The target was a water stress and hypersensitive response domain-containing protein from Vulcanisaeta, possibly a single domain of it. Its site was a largely helical surface of aromatic and aliphatic side chains interspersed with polar ones, bordered by a strand and loops.

Target sequence: MSGLAFKAVGIRYDYLHAERLQLIPQQTPITFNVNLVIGPNALVRGDVVEIPFSLAASSNPSLVNISIRGALVIQGDAKQIEDIAKSINSGKPPQFVQVMIGQYVFFEVNLLLKELGIPPAMPITPQPQQRQGEGIMYA

Starting minibinder, 91 residues: GKKLTYELKFSDGKVLKFEFDEEDYEYEEEEEEFSFAYEAFEYAKELAKEYKNDMQMQLSILMDFNGVAMMFLYNGEVDKAKETMQYALNN

Here is the predicted structure of the unmutated complex.
């Protein structure tokens, strides 16, 4: 992993669902309950691992539902791929997998919210609201 | 407080500040001057090049790119936000 780059890294979305459940009153504060699941059954095919993920997010108050399913696809050294798959299948996805899936799915959620006309508030991460994005790094 | 301040803190500790007026309607309803977001994007690219051999830093820099993408998105620059995330994916 470190020192050797993967041959290819990609994200495949298999299902994207976003729906507005009702008209959204002006300036309504919205928070989200988010459930992101990675794995647990990574699929290895030669030098490629596919790592499934699914996200369900619902707002409070109940105005929006979002559901995303897909896979992080990594091609690289066969040993690295096997090690990644073993970690995922044992319920311990590597940090870089968690970060990559989280960051890209988080962006997709916000894109979907924008398409629905919902203000892009801080919907998912424990956002430091201190003086406004004192670090827009959402982790 | 009629002013909003946003800070973007990069993985190397650098802080860029963005401020806009929220007088009566202050918003990004019209695209805010986005030169700040472009500056942030260029900085993230330089940082990624500098630390290309440091896996832990690369993961942290991915979060920096996400922050930049959110800035573009808030400014209404959807295509640029997508481009930012795609750049990060391609390294």
């Amino acid at each position: 992993m470190s020192g050797l780059a993967f041959k290819a890294v990609g994200i495949r979305y298999d299902y994207l669902h976003a729906e507005r459940l009702q008209l959204i009153p002006q300036q309504t504060p919205i928070t989200f309950n988010v459930n992101l699941v990675i794995g647990p059954n990574a699929l290895v095919r030669g030098d490629v691992v596919e790592i499934p993920f699914s996200l369900a997010a619902s707002s409070n108050p109940s105005l929006v539902n979002i559901s995303i399913r897909g896979a992080l696809v990594i091609q690289g050294d066969a040993k690295q791929i096997e090690d990644i798959a073993k970690s995922i299948n044992s319920g311990k996805p590597p940090q870089f997998v968690q970060v990559m899936i989280g960051q890209y799915v988080f962006f997709e959620v916000n894109l979907l919210l924008k398409e629905l006309g919902i203000p892009p508030a801080m919907p998912i991460t424990p956002q430091p609201q201190q003086r406004q994005g004192e670090g827009i790094m959402y982790a | 407080g009629k002013k909003l301040t946003y800070e973007l803190k990069f993985s190397d500790g650098k802080v860029l500040k963005f401020e806009f007026d929220e007088e009566d309607y202050e918003y990004e309803e019209e695209e805010e001057e986005f030169s700040f977001a472009y500056e942030a994007f260029e900085y993230a690219k330089e940082l990624a090049k500098e630390y290309k051999n440091d896996m832990q830093m690369q993961l942290s820099i991915l979060m920096d790119f996400n922050g930049v993408a959110m800035m573009f998105l808030y400014n209404g620059e959807v295509d640029k936000a997508k481009e930012t995330m795609q750049y990060a994916l391609n390294n």

At the start, binder helices 3 and 4 lay against the target stretch from Q95 to K114, including Q103, Y104 and F107. All structures and binding outcomes described here were computed, not measured.

## Design 1: M70I

Binder M70, in helix 3, rested against target F106, F107 and N110. The model output for M70I was essentially unaltered binding. Isoleucine kept F106 and N110 but lost F107, suggesting that this contact was dispensable here. The starting sequence remained the working design.

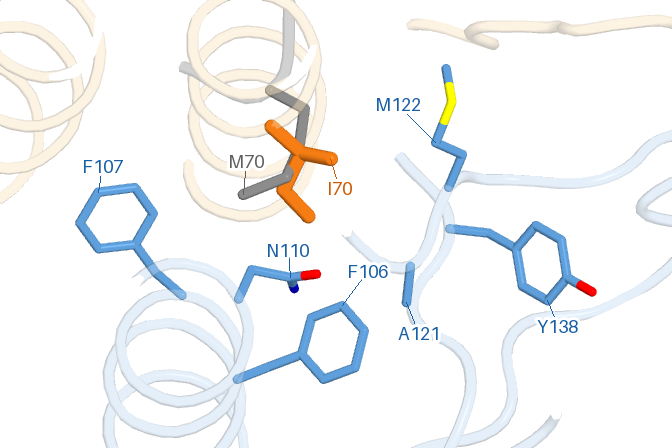
M70I near target F106, F107 and N110, with the old side chain gray, the new one orange and target residues blue. Here and below, any dashes link polar atoms that lie close in one sampled model; a bond that most other predictions lack is treated as absent in the text.

## Design 2: Y74N

Binder Y74, in helix 3, lay against target P120 and hydrogen-bonded to its backbone. Under the Y74N variant, interaction was predicted to be disfavoured. Asparagine only grazed P120, probably being too short to replace the ring and its hydroxyl. Tyrosine stayed.

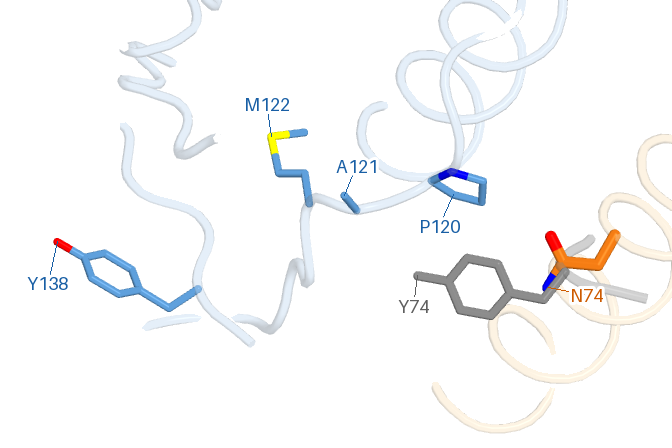
Y74N beside target P120, A121 and M122.

## Design 3: G67M

Binder G67, in helix 3, had no consistent target contact. G67M yielded a tighter predicted binder and became the working design. The pose moved, but methionine found no lasting partner either, so contacts did not explain the gain. Replacing flexible glycine may have stabilized the helix.

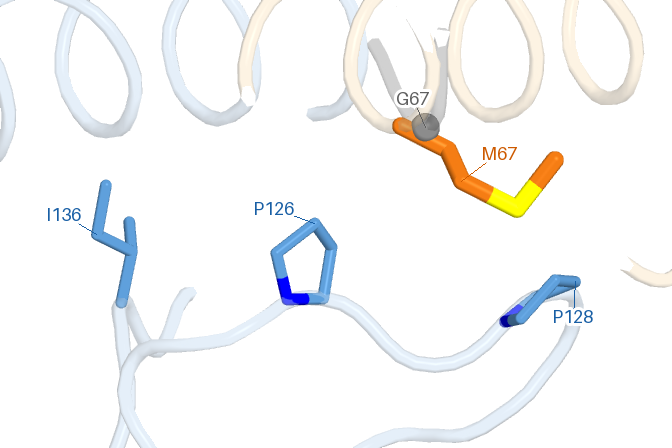
G67M with target P126, P128 and I136.

## Design 4: A88P

Binder A88, in helix 4, brushed target Y104. With the binder carrying A88P, affinity was predicted to rise, and the working design became G67M+A88P. Proline formed a backbone-to-backbone hydrogen bond with target M1, while binder M55 left target G3 and binder L89 lost its backbone bond to Y104. Proline's restricted geometry may have positioned its carbonyl for the new bond.

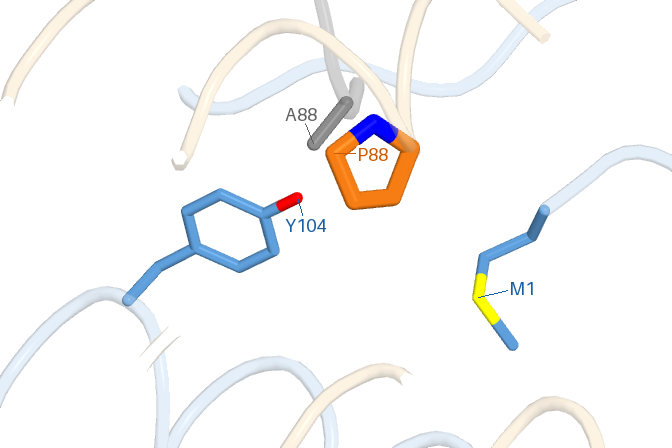
A88P with target M1 and Y104.

## Design 5: V78I

Binder V78, in helix 4, scarcely reached target L111. On a quick computed pass, V78I seemed binding-neutral and was not kept. Isoleucine met target K114, but the binder also moved, gaining target F96 and M122 while its L59 lost target M1. These changes may have cancelled out.

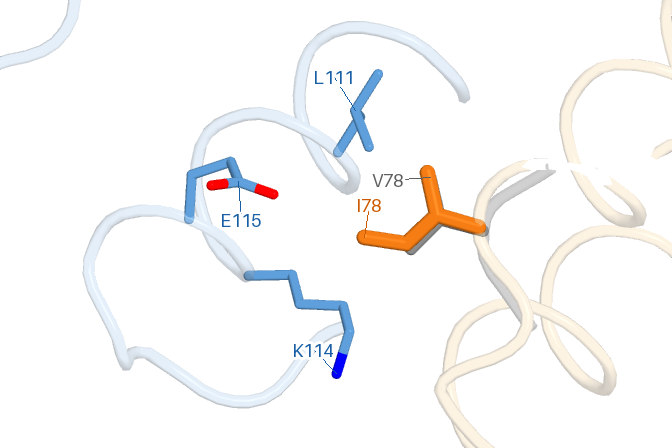
V78I near target L111, K114 and E115.

## Design 6: M71D

Binder M71, in helix 3, made no persistent contact with the target. The predicted binding verdict for M71D: worsened. Aspartate made none either, but binder M85 and L89 lost interactions with target Y104. A charged residue with low helix propensity may have disturbed the binder's own packing. Methionine stayed.

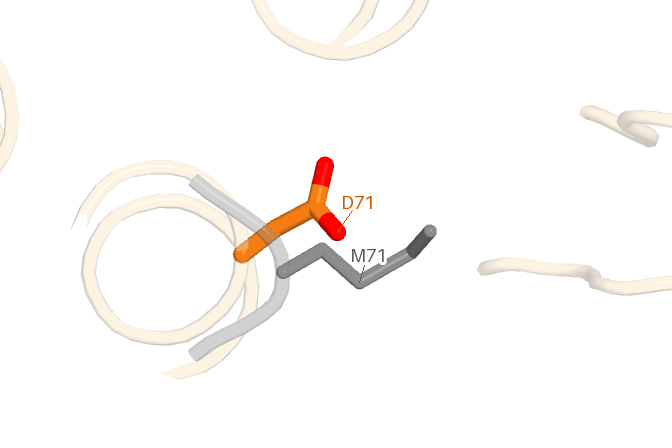
M71D, with no target residue close enough to draw.

## Design 7: L73S

Binder L73, in helix 3, sat against target N110, L111 and K114. The model output for L73S was impaired binding, so leucine was retained. Serine only skimmed L111 and K114 and was probably too small to fill the space.

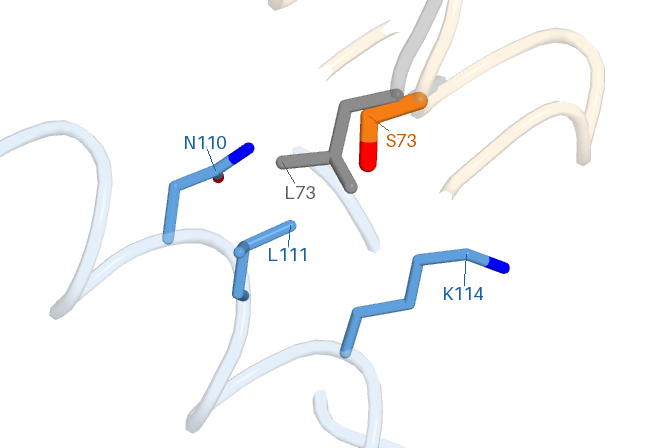
L73S beside target N110, L111 and K114.

## Design 8: M63Y

Binder M63, in helix 3, touched target Q103. Under M63Y, the modelled interaction was about the same. Tyrosine added target V99 and Y138, but binder Y74 lost target P120, possibly offsetting the extra packing. The mutation was set aside.

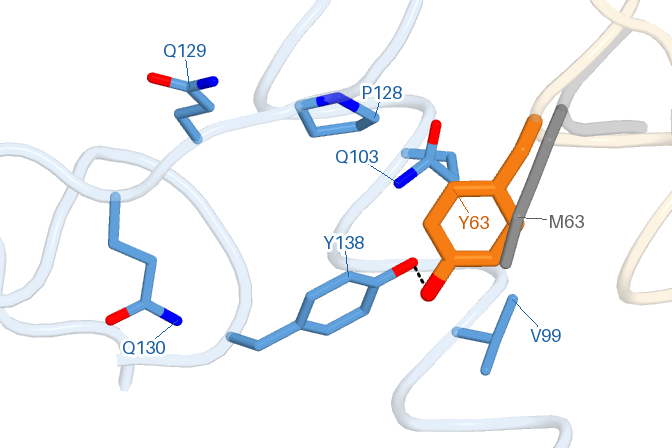
M63Y with target V99, Q103 and Y138.

## Design 9: M67D

Binder M67 had no regular partner on the target. M67D yielded a binder predicted to be roughly equivalent to the working design, which kept methionine. Aspartate also lacked a partner. That such different side chains fared alike suggested the earlier gain came from removing glycine.

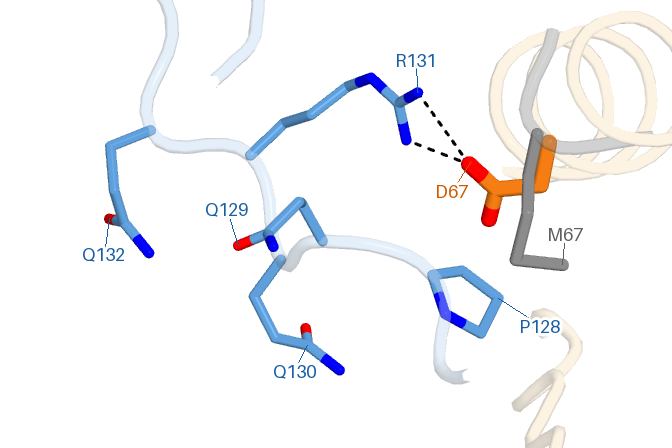
M67D with the target loop from P128 to Q132.

## Design 10: M85Y

Binder M85, in helix 4, nestled against target Y104 and F107, its backbone hydrogen-bonded to Y104. With the binder carrying M85Y, affinity was predicted to fall sharply. Tyrosine preserved those contacts, but the pose changed and binder K82 came away from target F107 and L111. The rigid ring probably fitted poorly where methionine could flex. It was not kept.

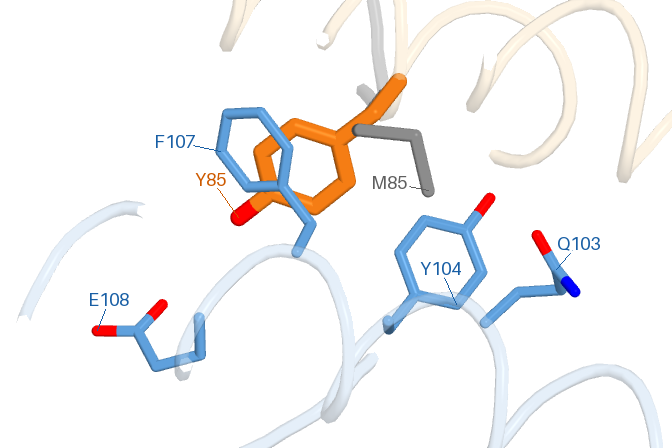
M85Y beside target Y104 and F107.

## Design 11: M70L

In the working design, binder M70 contacted target F107 and N110. A quick computed pass on M70L suggested little change in binding, and methionine stayed. Leucine touched target F106 and N110, as isoleucine had, so this patch appeared to accept several aliphatic shapes.

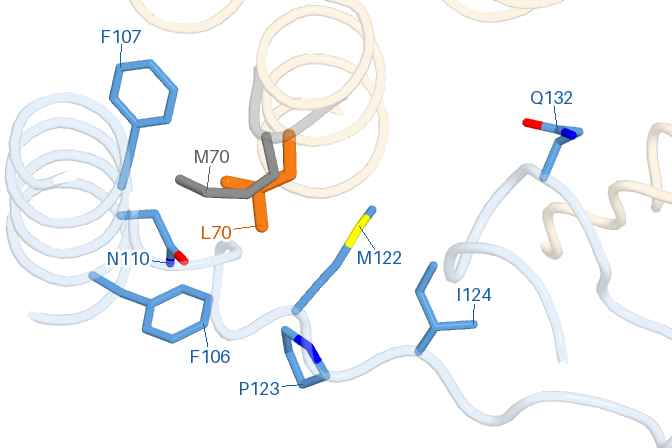
M70L near target F106, F107 and N110.

## Design 12: P88V

Binder P88 shared a backbone hydrogen bond with target M1. The modelled verdict on P88V was weaker binding. Valine lost that bond and, like the original alanine, only brushed target Y104. This supported a role for proline's backbone geometry, and proline was retained.

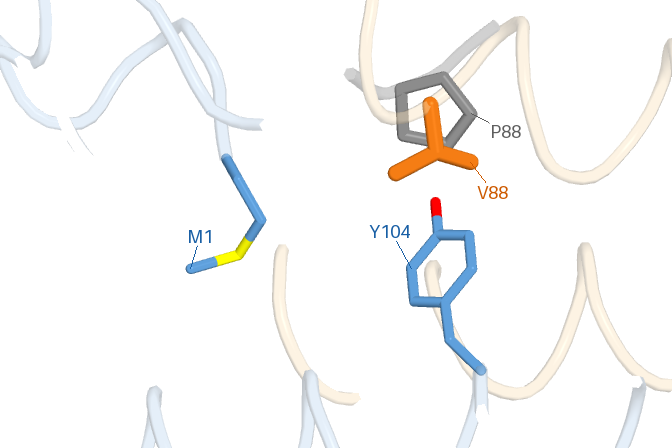
P88V with target M1 and Y104.

## Design 13: M63Q

Binder M63 leaned on target Q103. The model output for M63Q was largely unaltered binding, and the working design stood. Glutamine, similar in length, held the same contact, which apparently did not require a hydrophobic side chain.

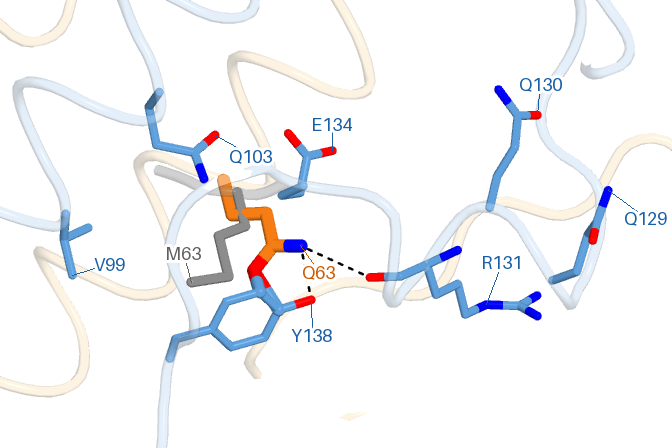
M63Q near target V99 and Q103.

## Design 14: Y6V

Binder Y6, in strand 1, had touched target Q132 at the start but no longer held a stable contact. Under Y6V, interaction was predicted to be about the same. Valine did not engage the target either, consistent with a peripheral position. Tyrosine stayed.

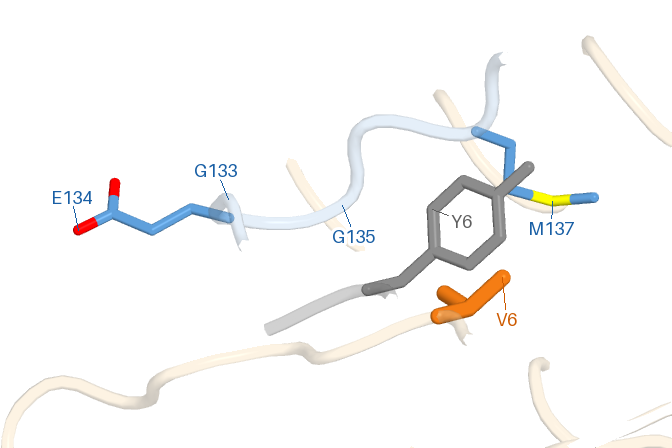
Y6V with target G133, E134, G135 and M137.

## Design 15: L89R

Binder L89, in helix 4, was tucked against target V9, G10 and Y104. L89R yielded a looser predicted binder and was dropped. Arginine hydrogen-bonded to Y104 but gave up leucine's packing, and helix 3 contacts rearranged. The polar bond probably could not repay the lost hydrophobic burial.

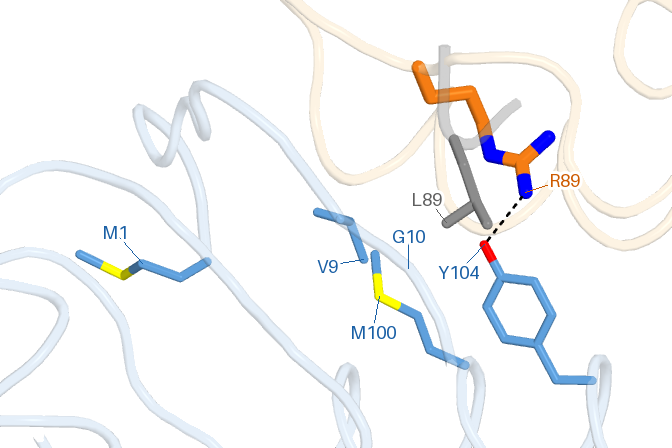
L89R beside target V9, G10 and Y104.

## Design 16: Y38K

Binder Y38, in helix 2, lay away from the target. With the binder carrying Y38K, affinity was expected to hold steady. Lysine also stayed clear of the interface, likely explaining the indifference. It was not carried forward.

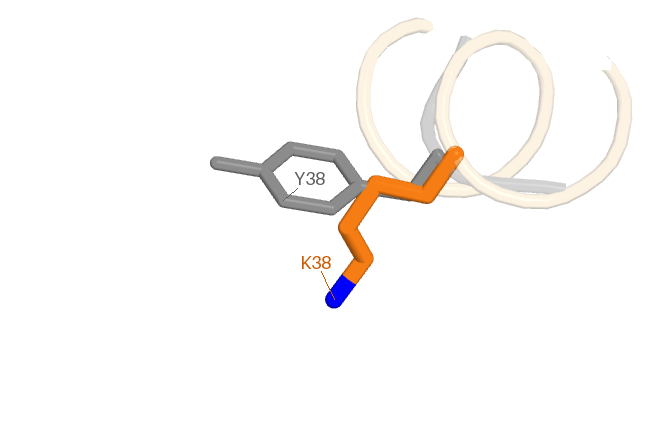
Y38K, with no target residue near enough to show.

## Design 17: L73N

Binder L73 spanned target N110, L111 and K114. On a quick computed pass, L73N seemed binding-neutral, and leucine stayed. Asparagine lost N110 but, unlike serine, remained seated against L111 and K114. Size therefore seemed to matter more here than hydrophobicity.

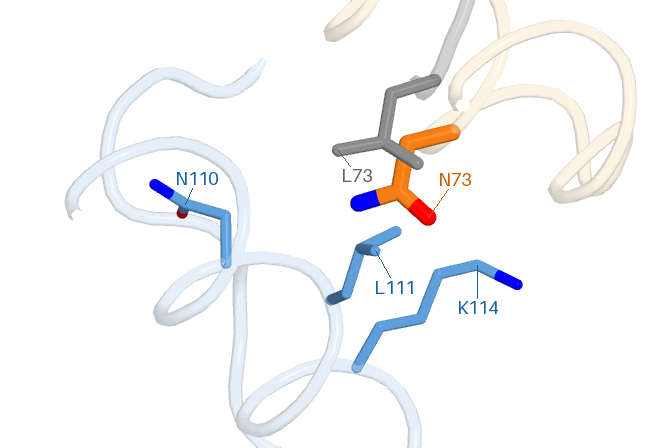
L73N with target N110, L111 and K114.

## Design 18: N66L

Binder N66, in helix 3, hydrogen-bonded to both the backbone and side chain of target Q103. The predicted binding verdict for N66L: steady. Leucine instead pressed against target Q103, F106 and F107, and binder M63 gained a backbone bond to Q103, plausibly compensating for the lost bonds. Asparagine was retained.

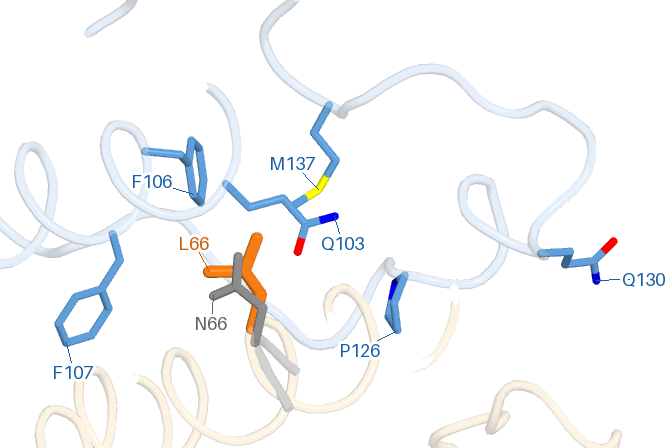
N66L beside target Q103, F106 and F107.

## Design 19: E7R

Binder E7, in strand 1, made glancing contact with target Q132 and G133. The model output for E7R was essentially unchanged binding, and it was not adopted. Arginine lay against target Q130 and hydrogen-bonded to its backbone, but that loop may have been too mobile to reward the contact.

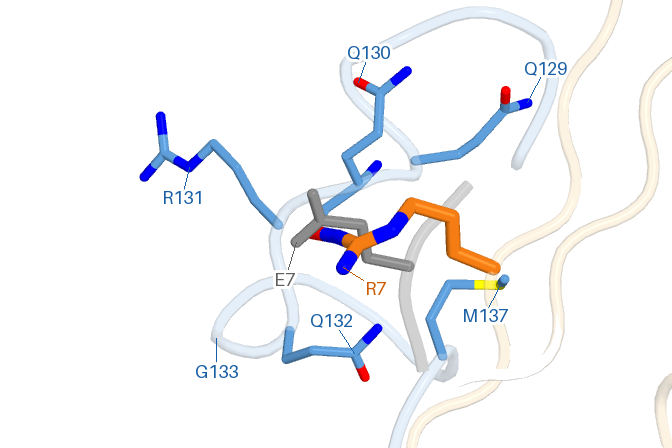
E7R near target Q130, Q132 and G133.

## The resulting binder

The best design was G67M+A88P, predicted to bind far better than the start.

Final sequence: GKKLTYELKFSDGKVLKFEFDEEDYEYEEEEEEFSFAYEAFEYAKELAKEYKNDMQMQLSILMDFNMVAMMFLYNGEVDKAKETMQYPLNN

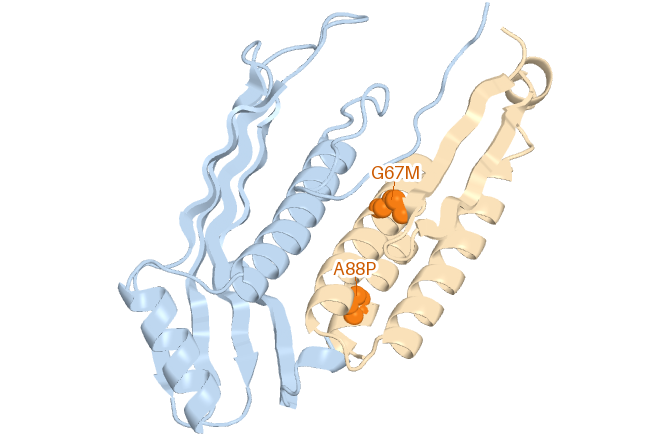
The final complex, with the target pale blue, the binder pale orange and the side chains changed by G67M+A88P as orange spheres.

The predictions favoured an interface carried by binder helices 3 and 4. In helix 4, they preferred flexible methionine at 85 against target Y104 and F107, proline at 88 bonding to target M1, and hydrophobic leucine at 89 against target V9, G10 and Y104. In helix 3, they preferred a non-glycine residue at 67, a side chain at 73 large enough to reach target L111 and K114, and tyrosine at 74 against target P120. Binder L59 and L62 covered target F96, V99 and M100 but were never varied.

Binder position 70 accepted other aliphatic residues, and 63 and 66 accepted polar or nonpolar ones. New contacts from positions 7, 63 and 78 brought no clear gain. The predictions argued against aspartate at 71, serine at 73, asparagine at 74, valine at 88, arginine at 89 and, most strongly, a bulky tyrosine at 85.